# Nanobody design against flagellar assembly factor FliW

The target, FliW from Eubacteriales: MISLQSLDDETLSFILMNPFRIFPDYTPEISGQDLRELGAESPDDISYYVVSTIRETVAGSTVNLKAPLAVNALNRRAKQIILDQPEYTFRHALGSTNRKEGE

The starting nanobody, numbered sequentially along its chain: QVQLVESGGGSVQAGGSLRLSCAASGQTSSIEVFGWFRQAPGKEREGVAALARLGGSTYYADSVKGRFTVSLDNAKNTVYLQMNSLKPEDTALYYCAAALFYSPGPLDAKRYKYWGQGTQVTVSA

This is the structural model for those sequences.
């Protein structure tokens, strides 16, 4: 986890995180072209990370599921890819504010 | 458009072997991952094996590791599933599938765009 703190809003942080810990069904689709640009010898060489925008509470925080960072740790190449999958958005809510947590 | 045709199914006694074939035709250069799936009566379709073109990486369900081998003949665009040491629980309709992208879940049926019609494998005790 890598954290960045906003200088203009102390309640705002950006966190690079492993999306599969929160969204086990997350299935980013990567093209063969992107794998070649990353120097991958196998699809298994790639790890995925996403940027979260963290506020004072999880309910106000979002995660960018649409544009993960694909990383080949073996050669230290990384590329932010934009997914064509329509189910993923740039500002996916981390909390269940619309679903009311005390259902 | 991609079309997939499976063959090689049949009946065999437990402990026996079968080799399934899946011939791909059409825009086959767009295929990045080949998968084998199976569905037994009353059960959900499950991933059995997959092969990624990049690096020839292979993936297997735990229930078949060491017994099944997936391979690809690039020149013929034909993927194979060699099934050894077959058990009655391997009885199912076997499907070939093709995906146009790589994903972390190579045995997840939702990642596959094109599907064959299936070939029946029956393993008797």
């Amino acid at each position: 986890m890598i954290s960045l703190q906003s200088l203009d809003d102390e309640t705002l942080s950006f966190i690079l995180m492993n999306p599969f810990r929160i969204f086990p069904d997350y299935t980013p689709e990567i093209s063969g072209q992107d794998l070649r640009e990353l120097g991958a010898e196998s699809p298994d060489d790639i790890s995925y990370y996403v940027v979260s925008t963290i506020r004072e509470t999880v309910a106000g925080s979002t995660v960018n599921l649409k544009a993960p960072l694909a990383v080949n740790a073996l050669n230290r190449r990384a590329k932010q890819i934009i997914l064509d999958q329509p189910e993923y958005t740039f500002r996916h809510a981390l909390g269940s504010t619309n679903r009311k947590e005390g259902e | 458009q991609v079309q997939l045709v499976e063959s090689g199914g049949g009946s065999v006694q437990a402990g026996g072997s079968l080799r399934l074939s899946c011939a791909a035709s059409g825009q086959t250069s767009s295929i990045e991952v080949f998968g084998w799936f199976r569905q037994a009566p009353g059960k959900e379709r499950e991933g059995v094996a997959a092969l990624a073109r990049l690096g020839g990486s292979t993936y297997y369900a735990d229930s078949v590791k060491g017994r099944f081998t997936v391979s690809l003949d690039n020149a013929k665009n034909t993927v194979y599933l060699q099934m050894n040491s077959l058990k009655p629980e391997d009885t199912a309709l076997y499907y070939c599938a093709a995906a146009l992208f790589y994903s972390p879940g190579p045995l997840d049926a939702k990642r596959y765009k094109y599907w064959g019609q299936g070939t029946q494998v029956t393993v008797s005790a």

All structures and effects on binding described here come from computation, not from experiment.

## 1. Tyr59 to Gln and Ser103 to Asn

The binder's Tyr59, in CDR2, hydrogen-bonds to and rests against the target's Asp44, while Ser103 in CDR3 only grazes the target's Pro28 and Glu29. With both mutated, the variant ranks far worse than the starting design, and no reliable pose emerges. Gln can donate a hydrogen bond but lacks the ring, and Asn may crowd a tight spot; either could be responsible.

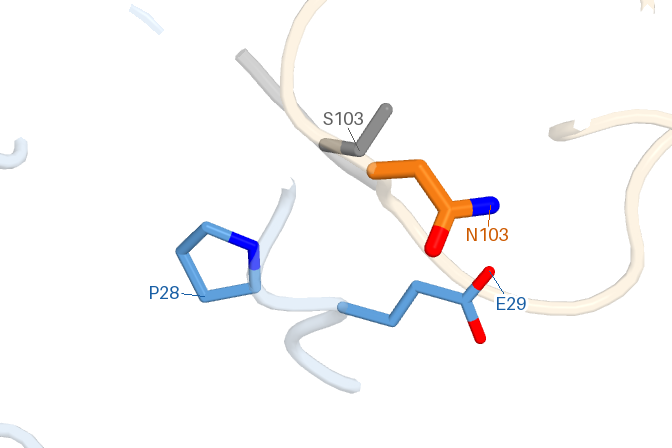
Ser103 to Asn is overlaid on the earlier pose near Pro28 and Glu29, with the old side chain gray, the new one orange and target residues blue. In every panel, a dashed line is a polar contact in that particular model; the description keeps to bonds found in a majority of the models.

## 2. Leu54 to Val, Ser103 to Gly and Arg111 to Ser

Leu54 in CDR2 nestles against the target's Leu35 and its loop-to-helix stretch from Ala40 to Pro43. Ser103 contributes little contact, whereas Arg111 in CDR3 hydrogen-bonds to the target's Thr27 and forms a salt bridge with its Glu29. This variant is expected to be a much weaker binder and has no dependable placement. All the mutations shorten side chains, plausibly giving up both hydrophobic packing and charge pairing.

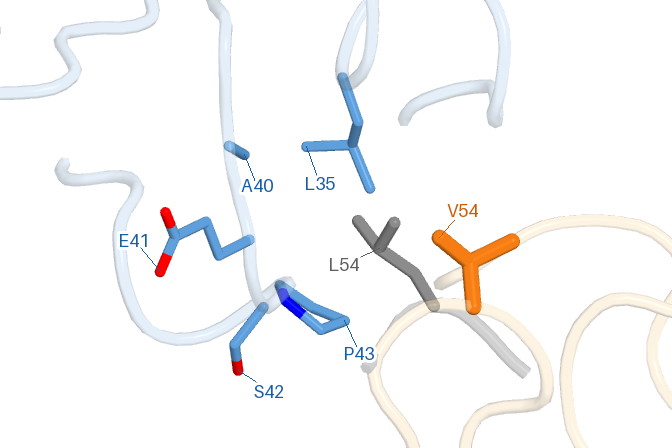
Leu54 to Val is overlaid on the earlier pose beside the target's Leu35 and Ala40 through Pro43.

## 3. Gly55 to Arg and Tyr102 to Phe

Gly55 in CDR2 sits at the fringe of the target's Glu41. Tyr102 in CDR3 makes a backbone-to-backbone hydrogen bond with the target's Ile30 and lies against Ser31, Gly32, Leu35 and Pro43. The pair ranks far worse, with the binding pose left uncertain. Phe could keep the backbone bond, so suspicion falls on the missing hydroxyl or on replacing a glycine whose flexibility the loop may need.

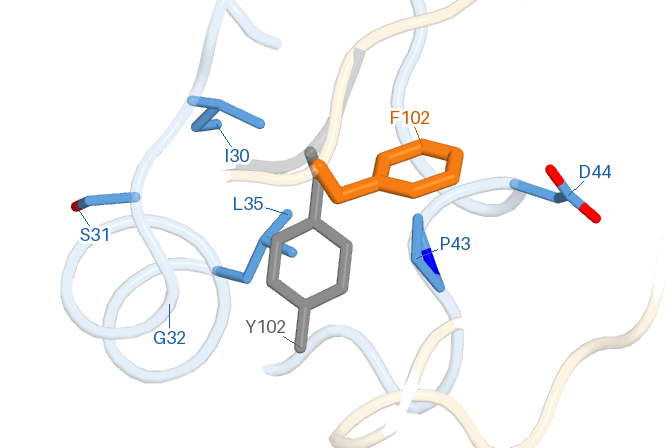
Tyr102 to Phe is overlaid on the earlier pose among the target's Ile30, Gly32, Leu35 and Pro43.

## 4. Phe101 to Leu and Gly105 to Lys

In CDR3, Phe101 lies along the target's Glu29, Ile30 and Ser31, and Gly105 has no lasting contact. The variant is expected to be a stronger binder and becomes the running best.

Leu101 covers the same residues, suggesting that an aromatic ring is unnecessary. Lys105 hydrogen-bonds to the backbone of the target's Pro24 and leans on Thr27, although the binder's Arg111 loses its hydrogen bond to Thr27. Lysine's reach is a plausible source of the gain, but the mutations are not tested separately.

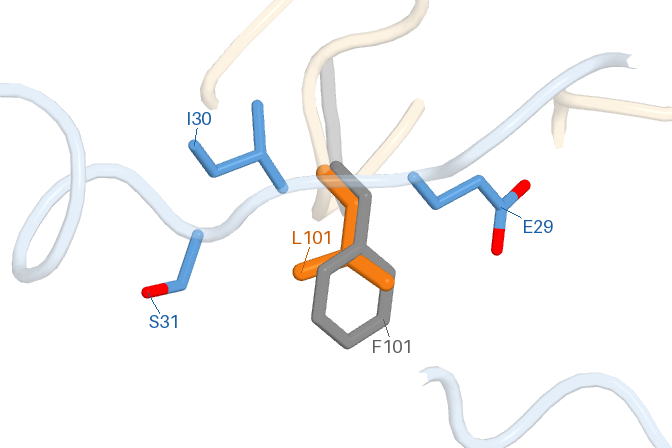
Phe101 to Leu is shown against the target's Glu29, Ile30 and Ser31.

## 5. Ser57 to Gly and Tyr59 to Asn

These CDR2 residues hydrogen-bond to the target, Ser57 to Ser42 and Tyr59 to Asp44. Mutating both ranks far worse than the running best and yields no trustworthy complex. Gly has no side chain to offer and Asn is much shorter than Tyr, so CDR2 probably loses its polar hold on this patch.

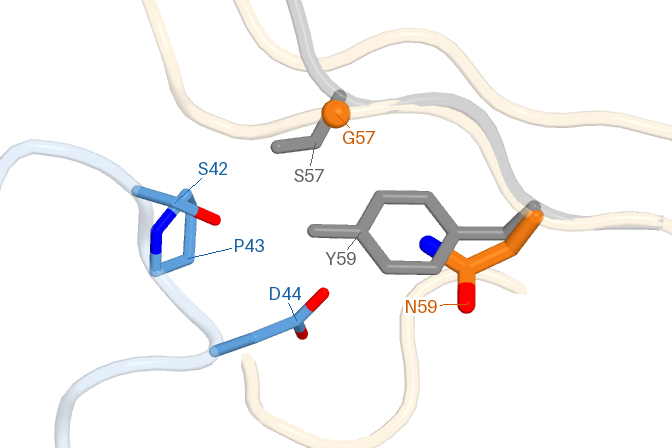
Ser57 to Gly and Tyr59 to Asn are overlaid on the earlier pose by the target's Ser42, Pro43 and Asp44.

## 6. Ala52 to Gly, Asp108 to Ser and Arg111 to Phe

Ala52 in CDR2 rests on the target's Pro43, and Asp108 in CDR3 brushes its Thr27. Arg111 lies against Thr27 and Glu29, pairing with the latter's charge. A much weaker binder is expected, and the pose is unresolved. Phe offers a carboxylate no polar partner and Gly removes a small hydrophobic contact, though the share of each mutation is unknown.

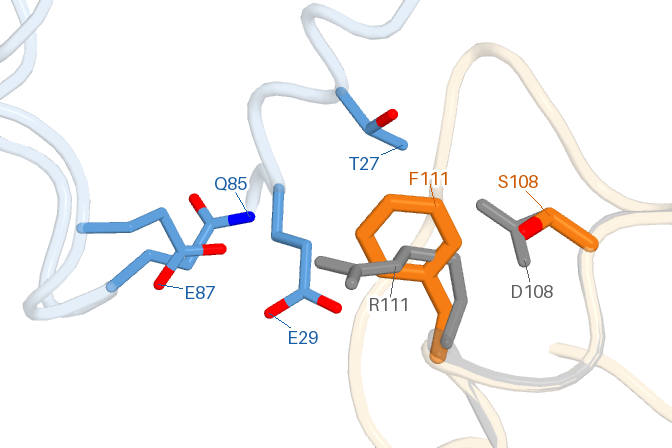
Arg111 to Phe and Asp108 to Ser are overlaid on the earlier pose near the target's Thr27, Glu29 and Glu87.

## 7. Ser57 to Asn, Ser103 to Gln and Arg111 to Tyr

Ser57 hydrogen-bonds to the target's Ser42, Ser103 skims Thr27 through Glu29, and Arg111 supplies the salt bridge to Glu29. Together the mutations rank far worse, without a credible pose. Every replacement can hydrogen-bond, so polarity alone seems insufficient; length and geometry probably matter too.

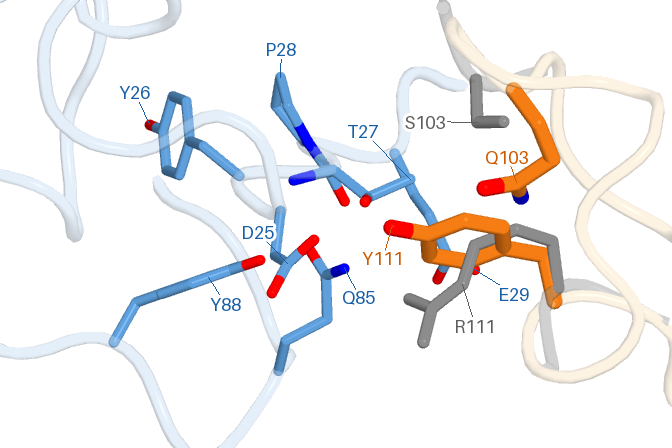
Arg111 to Tyr and Ser103 to Gln are overlaid on the earlier pose along the target's Asp25 through Glu29.

## 8. Leu54 to Asn and Tyr102 to His

The binder's Leu54 and Tyr102 both press on the target's Leu35 and Pro43, and Tyr102 also bonds to the Ile30 backbone. The variant is expected to bind far more weakly and cannot be placed with confidence. More polar side chains likely make a poor cover for this shared hydrophobic patch.

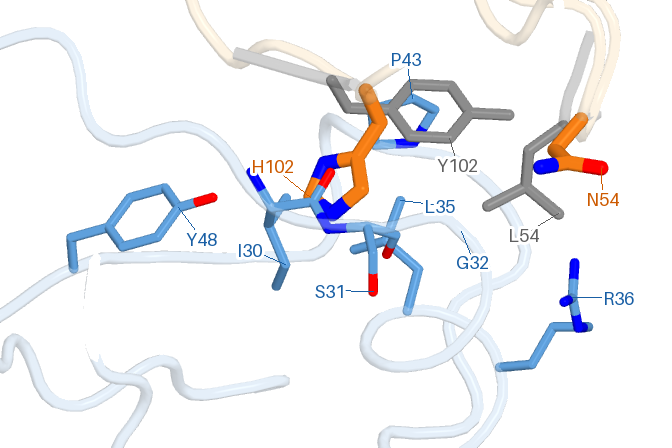
Leu54 to Asn and Tyr102 to His are overlaid on the earlier pose around the target's Ile30, Leu35 and Pro43.

## 9. Tyr59 to Phe and Asp108 to Ile

Tyr59 both contacts and hydrogen-bonds to the target's Asp44, while Asp108 is only marginally near its Thr27. This combination ranks far worse.

Phe59 still lies on Asp44 but cannot make the hydrogen bond, and Ile108 stays peripheral. The binder's Leu54 slips off Pro43, and Arg111's regained hydrogen bond to Thr27 and new salt bridge with Glu87 do not make up the difference. The lost hydroxyl is a likely cause, although Ile108 could also disturb CDR3.

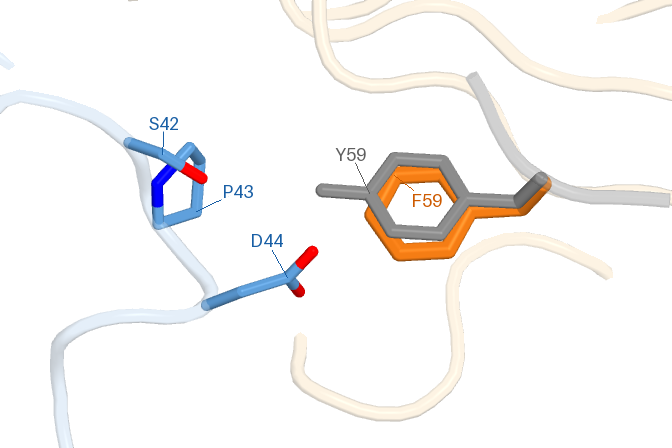
Tyr59 to Phe is shown beside the target's Ser42, Pro43 and Asp44.

## 10. Ser103 to Val, Pro104 to Arg and Lys105 to Arg

Ser103 makes only glancing contact, but Pro104 fits against the target's Phe20, Thr27, Pro28 and Tyr48, and Lys105 reaches the Pro24 backbone. Rewriting this stretch of CDR3 is expected to give a much weaker binder, with no settled pose. Arg is probably too large and too charged for the mostly hydrophobic site at 104. Ser103 has also changed in several failed variants, so it may help shape the loop.

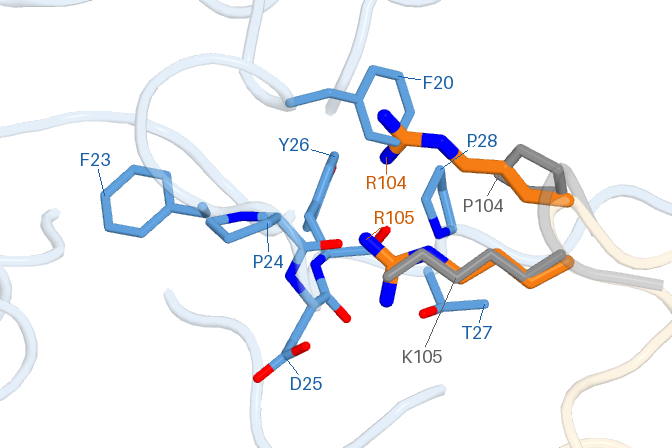
Pro104 to Arg and Lys105 to Arg are overlaid on the earlier pose near the target's Phe20 and Phe23 through Pro28.

## 11. Leu54 to Trp and Tyr102 to Phe

Leu54 fills the space by the target's Leu35 and Ala40 through Pro43, with Tyr102 sharing Leu35 and Pro43. The variant ranks far worse, and its position on the target is unclear. Trp may overfill a site where Val and Asn also accompany losses. Tyr102 to Phe again appears in a losing pair, but its own cost remains unknown.

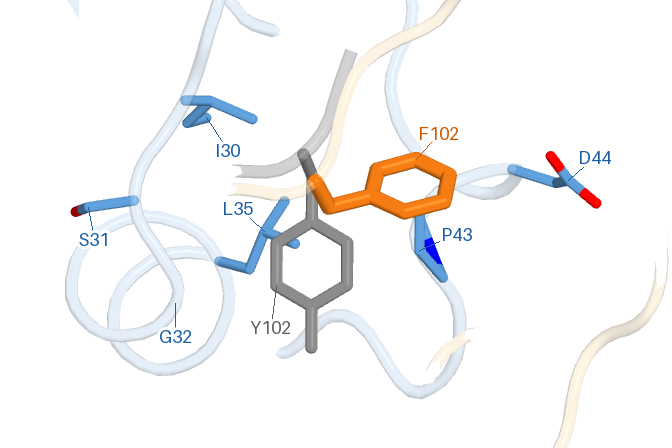
Tyr102 to Phe is overlaid on the earlier pose next to the target's Ile30, Leu35, Pro43 and Asp44.

## 12. Ser57 to Arg, Ala109 to Pro and Arg111 to His

Ser57 hydrogen-bonds to the target's Ser42, Ala109 in CDR3 has no consistent contact, and Arg111 is salt-bridged to the target's Glu29. The variant ranks better, and all its mutations enter the running best.

Arg57 trades the Ser42 bond for a salt bridge with Asp44. His111 lies against Thr27 and Glu29 and hydrogen-bonds to both, showing that a salt bridge is not essential here. Pro109 stays off the target, but the neighbouring Lys110 now contacts and hydrogen-bonds to Thr27, perhaps because proline stiffens the loop. Any of these changes could account for the gain.

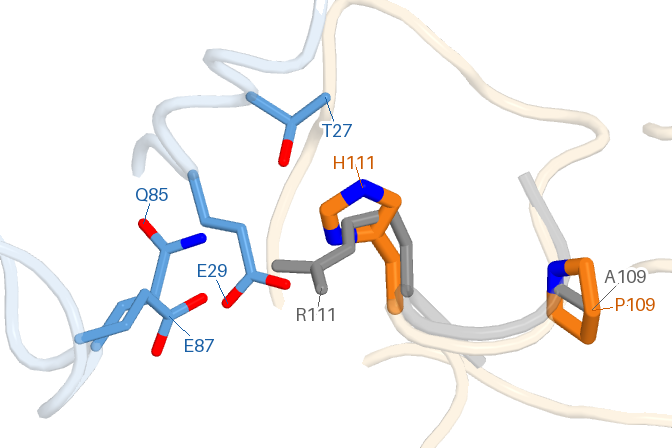
Arg111 to His and Ala109 to Pro are shown near the target's Thr27, Glu29, Gln85 and Glu87.

## 13. Leu101 to Ile and Pro104 to Thr

Leu101 runs along the target's Glu29 through Ser31, and Pro104 at this stage touches Phe20, Thr27 and Pro28. A stronger binder is expected, and this variant takes over as the running best.

Ile101 retains only Glu29. Thr104 sits against Phe20, Pro28 and Tyr48, while the binder's His111 no longer packs against Thr27. The contacts do not readily explain the improvement, though compact, branched Thr may suit the aromatic-lined site.

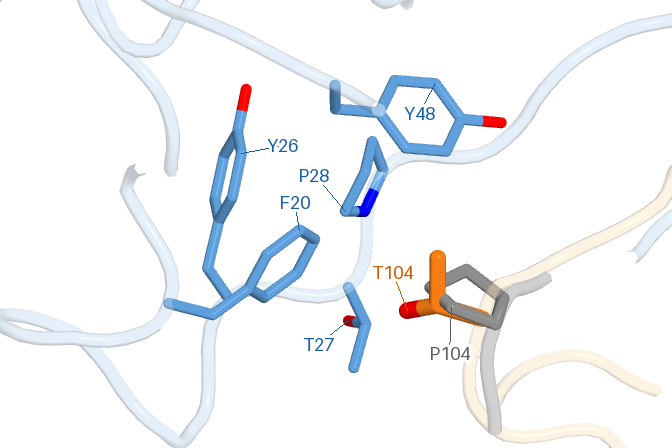
Pro104 to Thr is shown among the target's Phe20, Thr27, Pro28 and Tyr48.

## 14. Ile101 to Gly, Thr104 to His and Lys110 to Thr

Ile101 rests on the target's Glu29, Thr104 occupies the site formed by Phe20, Pro28 and Tyr48, and Lys110 hydrogen-bonds to Thr27. Against the running best, the variant ranks far worse.

Gly101 scarcely reaches Ile30, and Thr110 makes no lasting contact. His104 meets Phe20 and Thr27 but misses Pro28 and Tyr48. Although the binder's His111 settles back onto Thr27, losses spread across CDR3 probably outweigh it.

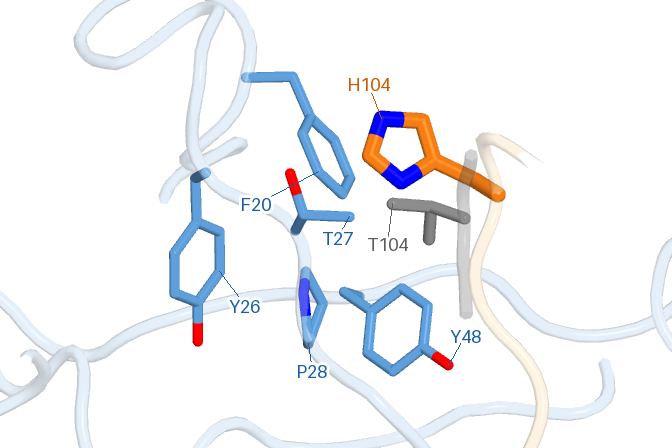
Thr104 to His is shown with the target's Phe20, Thr27, Pro28 and Tyr48.

## 15. Gly55 to Lys and Thr104 to Tyr

Gly55 lies just within reach of the target's Glu41, and Thr104 is seated against Phe20, Pro28 and Tyr48. The result is expected to be a far weaker binder.

Lys55 leans on Glu41 without forming a salt bridge, and Tyr104 keeps only Phe20. The binder's Tyr102 gains contact with Ser31, but Ala52 and Leu54 leave Pro43, and Lys105 loses its bond to Pro24. The added bulk seems to unseat both loops.

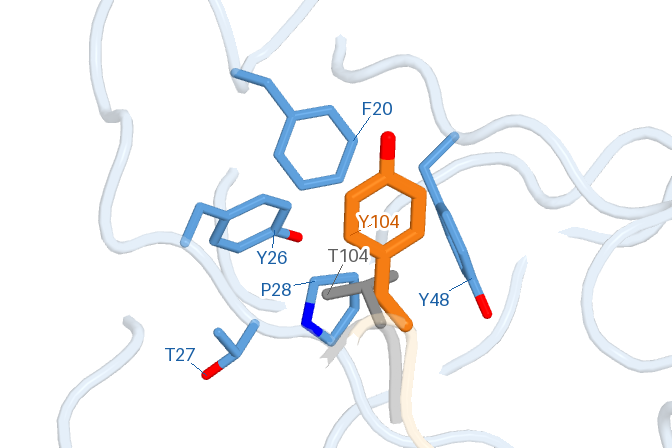
Thr104 to Tyr is shown with the target's Phe20, Thr27, Pro28 and Tyr48.

## 16. Gly55 to Ile and Arg57 to Glu

Gly55 borders the target's Glu41, and Arg57 pairs with its Asp44. This variant ranks far worse and lacks a convincing pose. Glu likely turns the attraction to Asp44 into repulsion, and branched Ile may strain a loop that favors glycine.

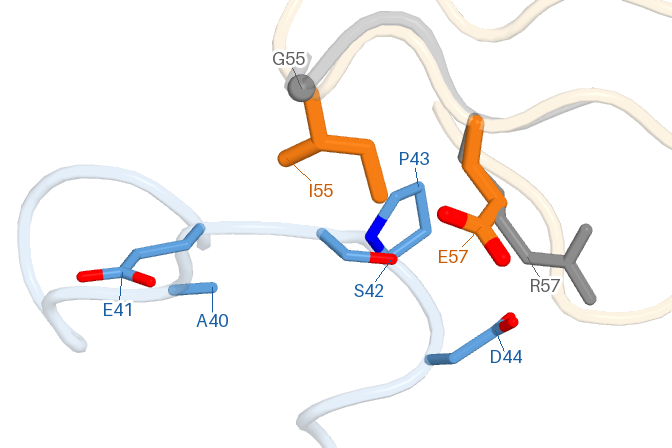
Gly55 to Ile and Arg57 to Glu are overlaid on the earlier pose along the target's Ala40 through Asp44.

## The best design and what FliW wants

Variant 13 is the best overall, ranking far better than the start with a confidently predicted interface. It carries Ser57 to Arg, Phe101 to Ile, Pro104 to Thr, Gly105 to Lys, Ala109 to Pro and Arg111 to His.

Final sequence: QVQLVESGGGSVQAGGSLRLSCAASGQTSSIEVFGWFRQAPGKEREGVAALARLGGRTYYADSVKGRFTVSLDNAKNTVYLQMNSLKPEDTALYYCAAALIYSTKPLDPKHYKYWGQGTQVTVSA

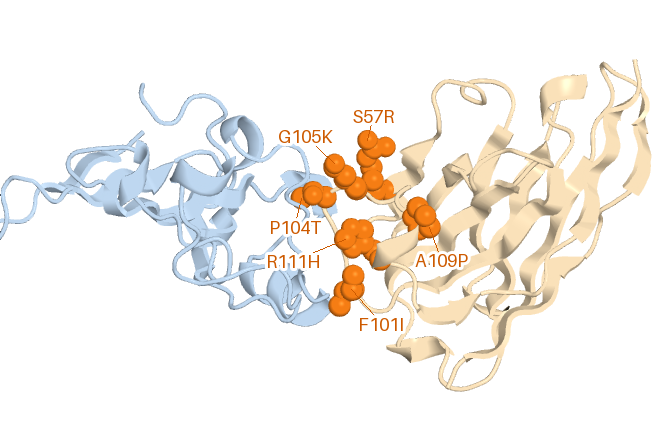
The final complex is shown with the target pale blue, the binder pale orange and side chains that differ from the start as orange spheres.

Every variant combines mutations, so preferences at single positions are inferences. The predictions favor close packing around the target's Leu35 and Pro43, supplied by the binder's Ala52, Leu54 and Tyr102, with Tyr102 also bonding to the Ile30 backbone. At the target's Asp44, they favor a positive charge at binder position 57 and the tyrosine hydroxyl at 59.

Along the target's loop from Pro24 to Glu29, they favor hydrogen-bond donors with suitable reach. Lys105 bonds to the Pro24 backbone and, in the final model, forms a salt bridge with Asp25; Lys110 bonds to Thr27 and His111 to Glu29. Position 101 suits a medium-sized hydrophobic side chain, and 104 a compact one such as Thr against the target's Phe20, Pro28 and Tyr48.

The predictions argue against bulk at 104, an acid at 57, and replacing Leu54, Tyr59 or Tyr102. They also favor leaving Gly55, Ser103 and Asp108 alone: these hardly contact the target, yet every variant that changes one ranks far worse.